# Editing a minibinder against thiamine biosynthesis protein S

Let us begin with a glutamate. It sits on a strand of our target, thiamine biosynthesis protein S from the red algal class Florideophyceae, and places a negative charge beside a patch of valines and isoleucines. Facing it is a minibinder of 86 residues.

Here is the target: MMLTDYILIQLNGKPFNCIPGISLRDIILYLDLDFSSVVIEYNSEIIEKCDLSKTKVTAGDKIEVVTIVGGG

And here is the starting binder: SGEEQIQVLKNLLRQMRARWDGDAEQVARLLRALFYLIPQYLRESKDPKTRRRLEFIKENAERLKRKFEAGASVREVSSILDEALQ

The predicted pose of the binder on its target:
Amino acid sequence: MMLTDYILIQLNGKPFNCIPGISLRDIILYLDLDFSSVVIEYNSEIIEKCDLSKTKVTAGDKIEVVTIVGGG
Amino acid sequence: SGEEQIQVLKNLLRQMRARWDGDAEQVARLLRALFYLIPQYLRESKDPKTRRRLEFIKENAERLKRKFEAGASVREVSSILDEALQ
Repeated sequence: MMLTDYILIQLNGKPFNCIPGISLRDIILYLDLDFSSVVIEYNSEIIEKCDLSKTKVTAGDKIEVVTIVGGG
Repeated sequence: SGEEQIQVLKNLLRQMRARWDGDAEQVARLLRALFYLIPQYLRESKDPKTRRRLEFIKENAERLKRKFEAGASVREVSSILDEALQ
């Protein structure tokens, strides 16, 4: 059925089209990023790694990925 | 490891220096990340030397936050950044 709506969010300040209900975890995986190397902000609130799969995006959300370089 | 934690915080401080005058939103995000990570690292660290370094970075991050809120330029916070990156 999904032949339907895409929503628009901001990812690192740029428009990003996605299906409704994808998670922050899905976005990090799409970006091919190591979870240990980033801090994620969802609408200016930091989301803990254990909550990434539970945090679903909706239209107009702002997601910022802060890269932690040199972390092990 | 404690050294890895310190290097993560130092990397955030380096990004903050690079962006301080040109990207206030990014500096605000970096400050939030610092204040999120430091308590986490303090809870994890057993090494007294690492704990002292984390507290020192925390104190300098608090000074940076106050300067940021006051509208200071990167030049005005250069010594705080140098001290924290030591």

Every structure and every effect of an edit we discuss is computed rather than measured.

That glutamate is the target's E41. From the binder's second helix, R32 forms a salt bridge with it, while R29 lies against it and pairs with target E64. Further along, binder Y36 rests on target I46 and E48, and binder L37 on target V39. From the binder's first helix, V8 meets target I68, and Q15 hydrogen-bonds to the backbone of target T67. This design is our running best, and each variant is built on whichever design holds that place.

## R32->D

We start by replacing binder R32, the partner of target E41, with aspartate. Where R32->D is made, this binder's predicted affinity falls steeply, and no reliable bound arrangement emerges. Presumably a short, negative side chain both forfeits the salt bridge and repels the glutamate.

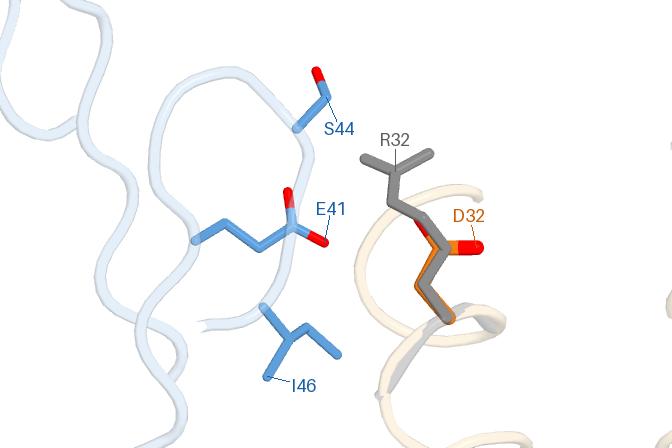
R32->D is overlaid on the earlier pose, with the old side chain gray, the new one orange, and target E41, S44 and I46 blue. The close-ups each come from a single predicted structure, whose polar contacts are dashed; the discussion ignores those that don't recur across predictions.

## L37->F

Now binder L37, which rests on target V39, becomes phenylalanine. By the model's reckoning, this variant is about as good a binder as the running best. The ring reaches target I68 as well as V39, and binder N11 gains a hydrogen bond to the target's T67 backbone. These extra contacts bring no clear benefit, so leucine stays.

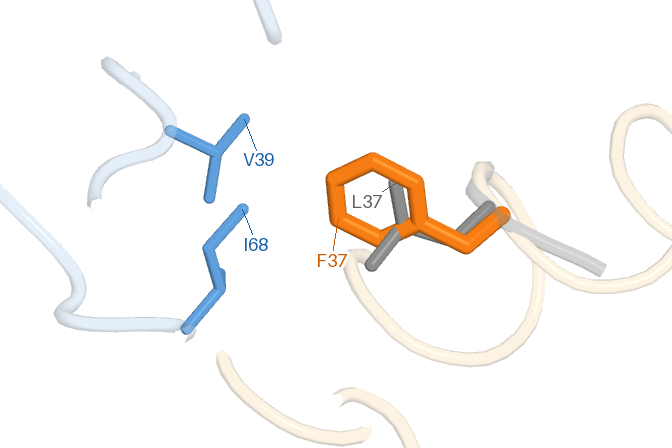
L37->F is shown with target V39 and I68.

## N11->M/Y36->T

Binder N11, on the first helix, only grazes target T67, I68 and V69, while Y36 lies on target I46 and E48. N11->M/Y36->T leaves us with a much weaker predicted binder, whose placement is uncertain. Threonine may be too short to cover the tyrosine's patch, but we cannot separate the edits.

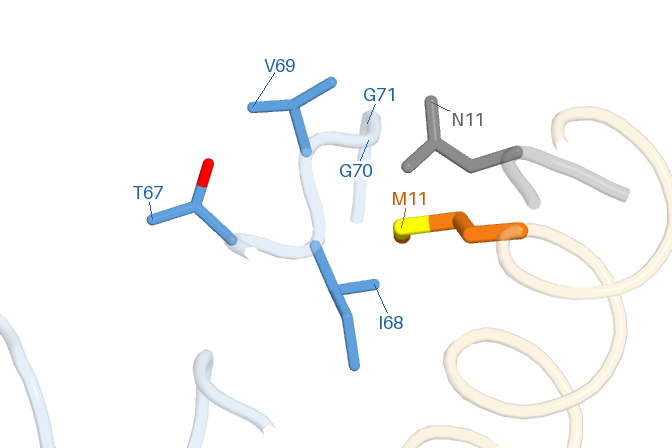
N11->M is shown along target T67 through G71.

## N11->H

Here histidine alone replaces binder N11, at the edge of target T67 to V69. The N11->H mutant should bind the target less avidly than the running best, the prediction says. Its contacts are unresolved, though a rigid ring may fit poorly beside that backbone.

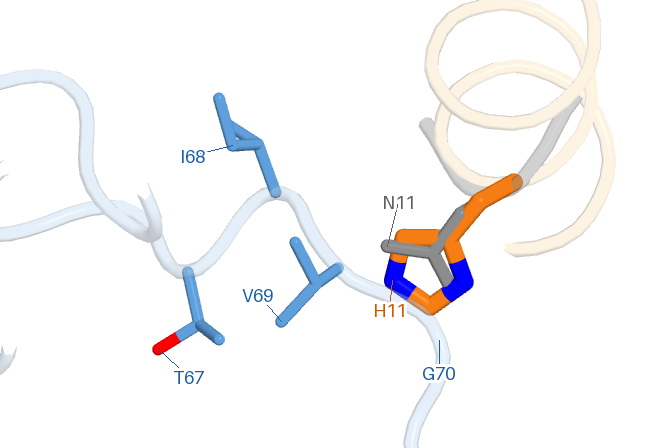
N11->H is shown beside target T67 through G70.

## N11->S

What about serine, small and polar, at that same lightly touching position? Under N11->S, modelled binding to the target is far worse, with no dependable pose. Since a smaller residue also suffers, asparagine's particular reach and amide group may matter.

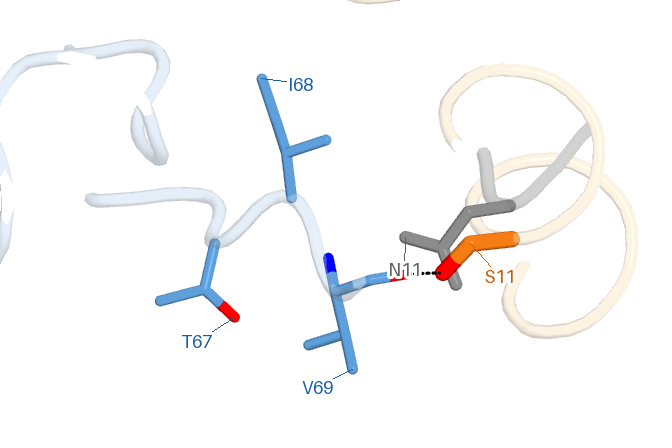
N11->S faces target T67, I68 and V69.

## N11->D/R29->K

Binder N11, near target T67, becomes aspartate, and R29, which contacts target E41 and E64, becomes lysine. According to the prediction, this variant binds the target far worse than the running best. We have no trustworthy contacts to inspect. Lysine keeps arginine's charge but loses its broad hydrogen-bonding head, and aspartate adds a charge, so either could contribute.

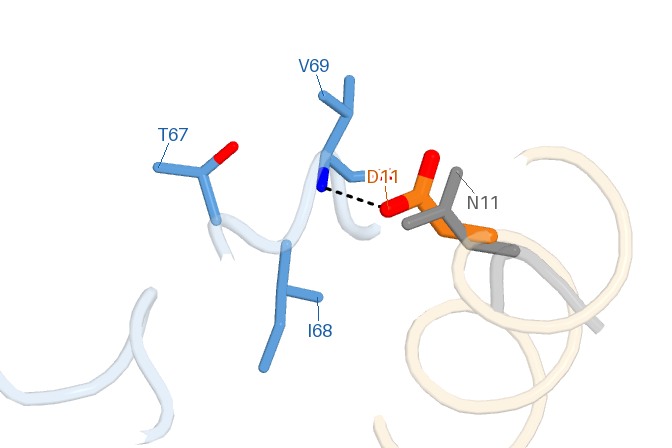
N11->D is shown with target T67, I68 and V69.

## N11->D/L12->S

The same aspartate now comes with serine at binder L12, which brushes target V66 and T67. Where N11->D/L12->S is made, computed affinity drops sharply, and the binder has no settled position. Losing leucine's hydrophobic bulk might hurt, but that edit is not isolated.

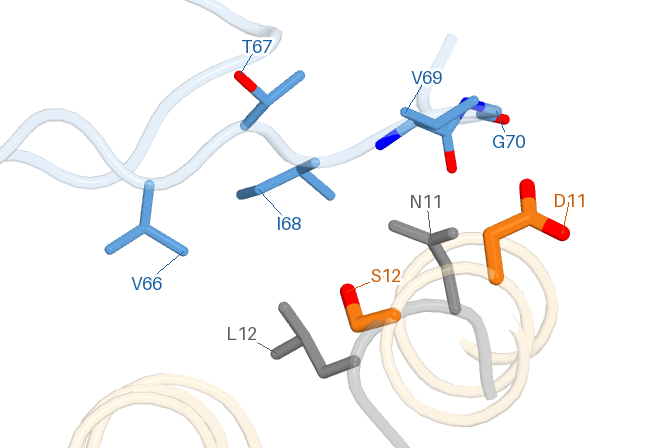
N11->D/L12->S is laid onto the earlier pose beside target V66 through G70.

## N11->I/R32->H

Next, isoleucine replaces binder N11 beside target T67 to V69, and histidine replaces R32 opposite target E41. By the model's reckoning, this variant is a far weaker binder than the running best. Its geometry is uncertain, but histidine, shorter and mostly neutral, would probably not sustain the salt bridge. Isoleucine may add its own cost.

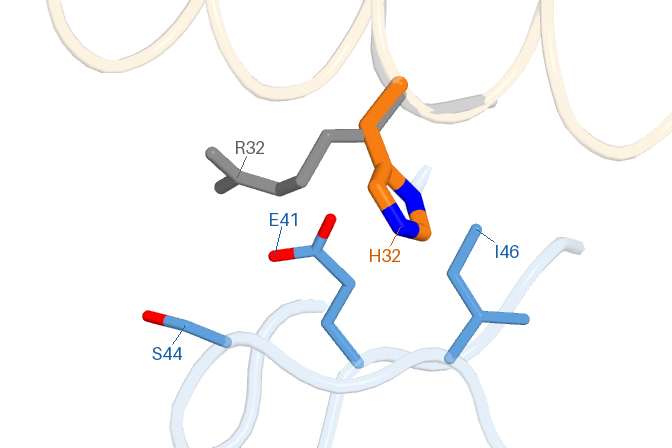
R32->H is overlaid on the earlier pose near target E41, S44 and I46.

## N11->D

Now we see aspartate by itself, where binder N11 skims target T67 to V69. N11->D leaves the design a much weaker binder in the prediction, without a reliable pose. The shape hardly changes, so the likely cause is the new charge or the lost hydrogen-bond donor. This edit alone could account for both earlier pairs containing it.

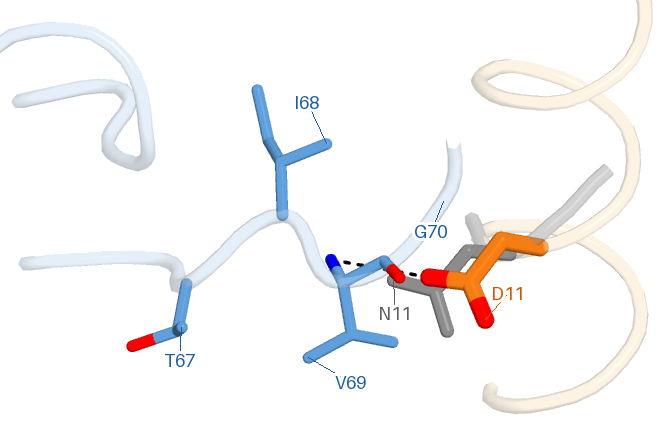
N11->D lies beside target T67 through G70.

## L30->V/Y36->N

On the binder's second helix, L30 lightly touches target V66, and Y36 covers target I46 and E48. The L30->V/Y36->N mutant is expected to bind the target far less avidly than the running best. No clear complex emerges. Both side chains shrink, so lost packing is plausible at either position.

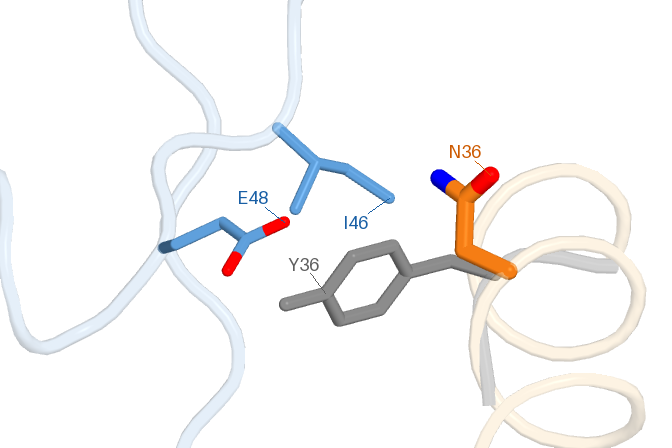
Y36->N is placed on the earlier pose against target I46 and E48.

## E4->D/R32->Y

Binder E4 has no steady contact with the target, whereas R32 pairs with target E41. Under E4->D/R32->Y, predicted binding is far worse, and the pose is in doubt. Tyrosine brings bulk without positive charge, making it the likelier culprit, though we cannot clear the other edit.

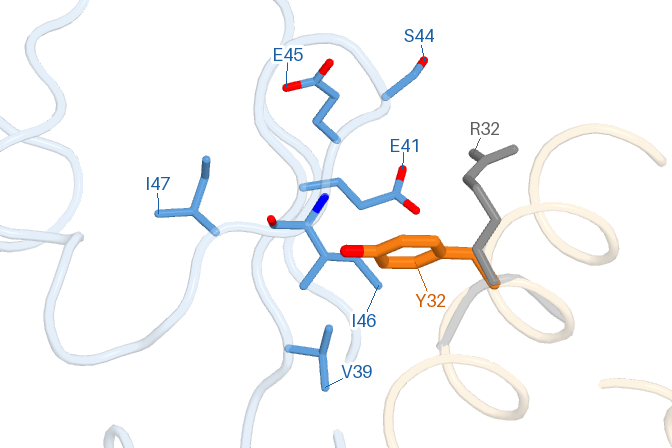
R32->Y is overlaid on the earlier pose among target V39, E41 and S44 through I47.

## V8->A/R32->V

This variant trims binder V8, which touches target I68, and puts valine at R32, across from target E41. According to the prediction, it binds far worse than the running best. Without a dependable structure, we can only suspect lost hydrophobic contact, lost charge pairing, or both.

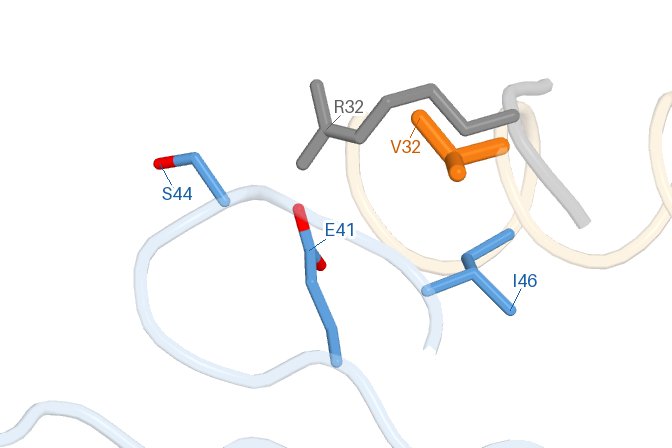
R32->V is shown with target E41, S44 and I46.

## Q15->S/R32->K

Suppose binder R32 becomes lysine, still positive opposite target E41, while Q15, bonded to the target's T67 backbone, becomes serine. Where Q15->S/R32->K is made, modelled affinity plunges, and no firm pose remains. Serine may fall short of the backbone, or lysine may lack arginine's geometry. This pair cannot tell us which.

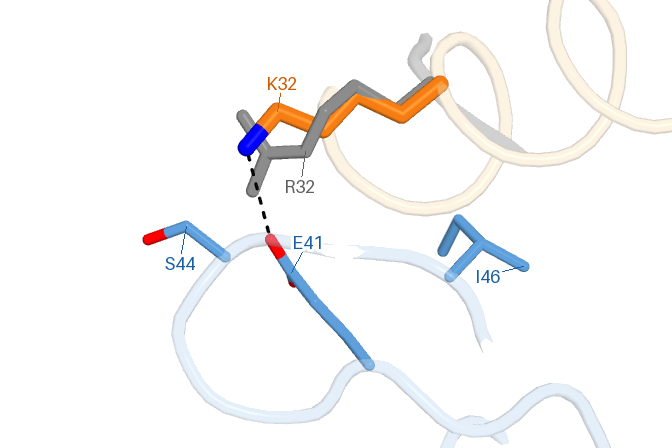
R32->K faces target E41, S44 and I46.

## Q7->S/A33->V

Binder Q7, on the first helix, makes no lasting target contact, and A33, on the second, just grazes target I46. By the model's reckoning, the Q7->S/A33->V variant is a far stronger binder than the running best. We carry both edits forward.

V33 now nestles against target V39 and V66, while S7 touches target G70 and hydrogen-bonds to the G71 backbone. Elsewhere, binder V8 reaches target V69, and binder E25 and R29 gain salt bridges to target K62 and E41, respectively. Binder Q15 loses its backbone bond, and L37 its contact with target V39. Valine plausibly fills a hydrophobic gap as serine settles against the loop, but neither earns the credit alone.

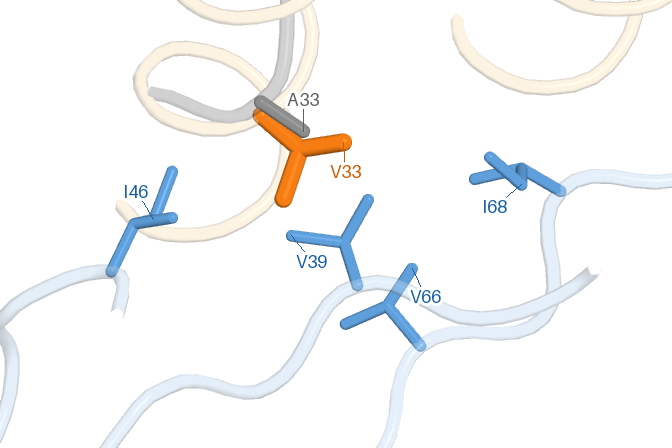
A33->V is shown among target V39, I46, V66 and I68.

## V8->N

In our new running best, binder V8 lies against target I68 and V69. V8->N leaves the design a much stronger predicted binder, and we keep this edit too.

N8 retains only the I68 contact, so its own packing does not explain the gain. Look instead at its neighbours. Binder N11 now hydrogen-bonds to the target backbone at T67 and I68, and binder L12 meets I68, although S7 loses its bond to target G71. Perhaps the edit lets the first helix sit more favorably along this stretch.

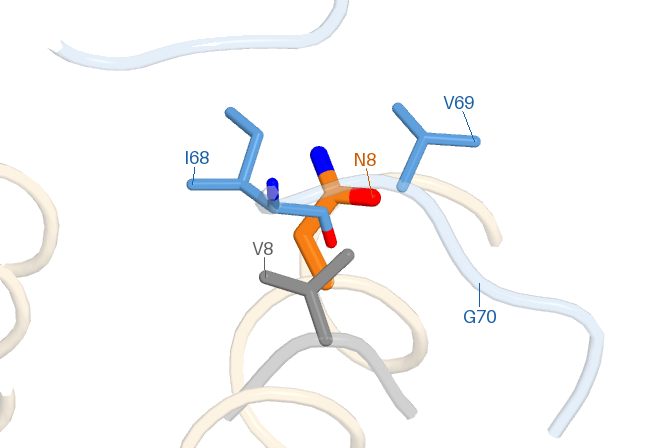
V8->N is shown beside target I68, V69 and G70.

## V33->Y

Binder V33, seated on target V39 and V66, now becomes tyrosine. The V33->Y mutant is expected to bind the target far less avidly than the running best. It has no convincing pose, and the large ring probably overfills the space against the target's strands.

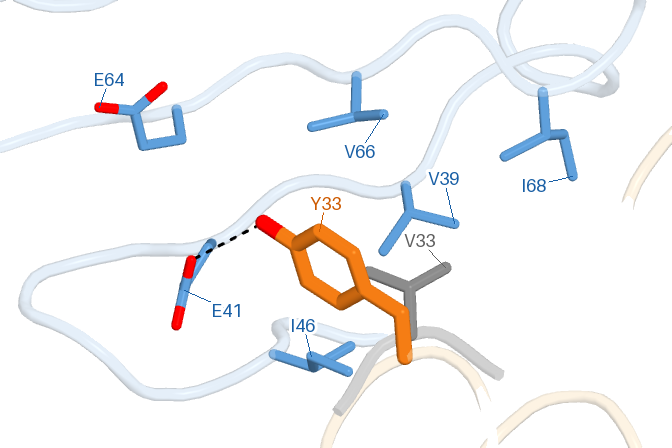
V33->Y is shown with target V39, E41, I46, E64, V66 and I68.

## R29->A/V33->F

Here phenylalanine replaces that same valine, and alanine replaces binder R29, which pairs with target E41 and E64 and touches V66. Under R29->A/V33->F, computed binding is far worse, with no reliable placement. Crowding would agree with the tyrosine result, but removing the salt bridges could matter just as much.

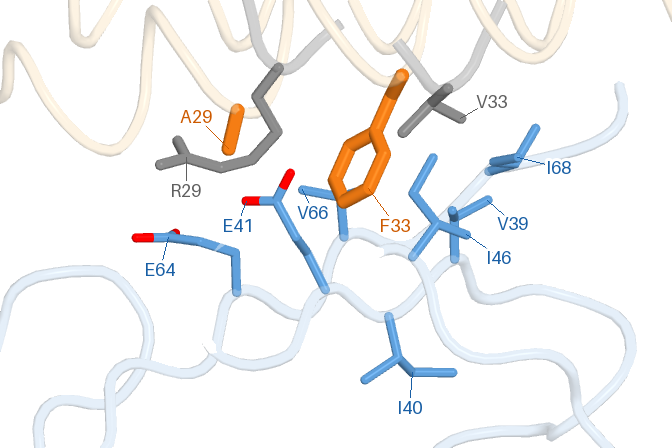
R29->A/V33->F is shown with target residues including V39, E41, E64 and V66.

## N11->D/Q40->Y

In the running best, binder N11 bonds to the backbone of target T67 and I68, while Q40 scarcely reaches target E48. According to the prediction, the N11->D/Q40->Y variant binds the target far worse than the running best.

D11 bonds instead to the target's V69 backbone, and Y40 finds no steady partner. Binder Y36 loses contact with target V39, and L37 with target I68. Aspartate's charged side chain cannot donate hydrogen bonds to backbone carbonyls, which would fit its earlier result, though Y40 may contribute.

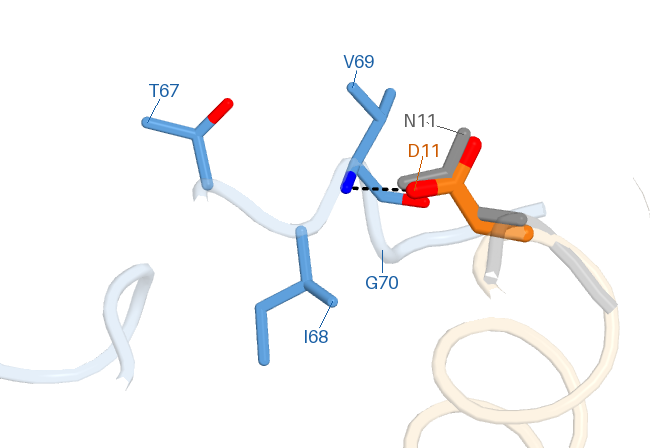
N11->D is shown along target T67 through G70.

## N8->I/Y36->M

Binder N8 touches target I68, while Y36 spans target V39, I46 and E48 and hydrogen-bonds to that glutamate. Where N8->I/Y36->M is made, predicted affinity falls a long way.

I8 still touches I68, and M36 keeps V39 and I46 but loses E48. Binder N11 trades its backbone bonds at target T67 and I68 for V69, and R29 loses its salt bridge to target E64. Both the missing hydroxyl and a shifted first helix are plausible causes.

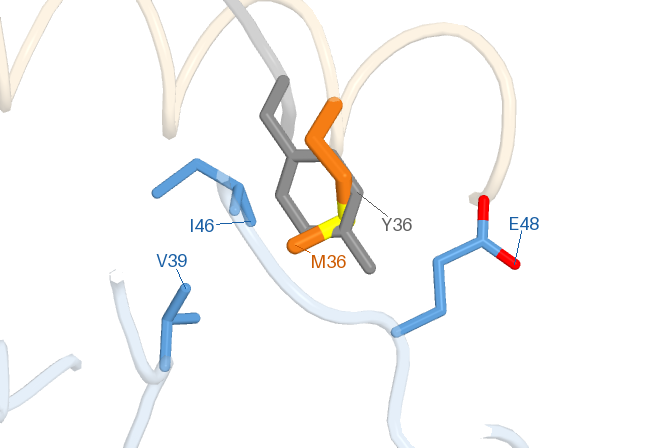
Y36->M is shown against target V39, I46 and E48.

## Q7->S/V8->N/A33->V

Our best design overall carries Q7->S/V8->N/A33->V and is predicted to bind far more strongly than the start.

Here is its sequence: SGEEQISNLKNLLRQMRARWDGDAEQVARLLRVLFYLIPQYLRESKDPKTRRRLEFIKENAERLKRKFEAGASVREVSSILDEALQ

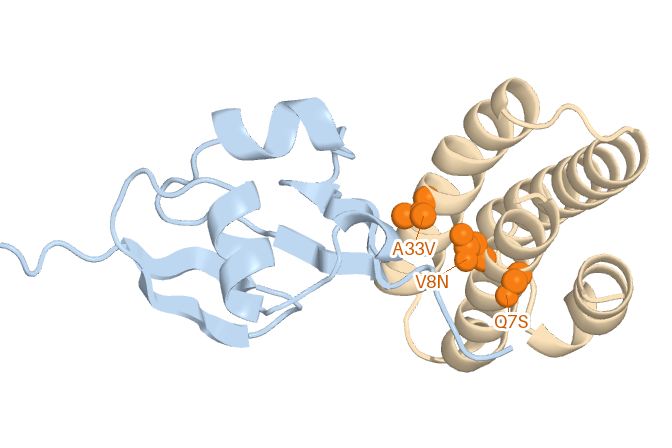
The whole complex shows the target pale blue, the binder pale orange, and the Q7->S/V8->N/A33->V side chains as orange spheres.

So what does this target want? On the binder's first helix, the predictions favor amides that can bond to the target's backbone: N11 at T67 and I68, and Q15, which bonds to T67 again in this design. They also prefer asparagine to valine at binder position 8, beside target I68.

On the second helix, they favor arginines at 29 and 32 facing the target's acidic E41 and E64, supported by binder E25 opposite target K62. They favor a compact valine at 33 against target V39 and V66, seen only together with serine at 7, and a tyrosine at 36 that covers hydrophobic surface while bonding to target E48. The evidence for binder positions 15, 29 and 36 comes from contacts and paired edits. Position 37 accepts leucine or phenylalanine in the starting design.

What the predictions advise us to avoid is negative charge at binder position 11 or 32, histidine or serine in place of N11, and an aromatic ring at 33.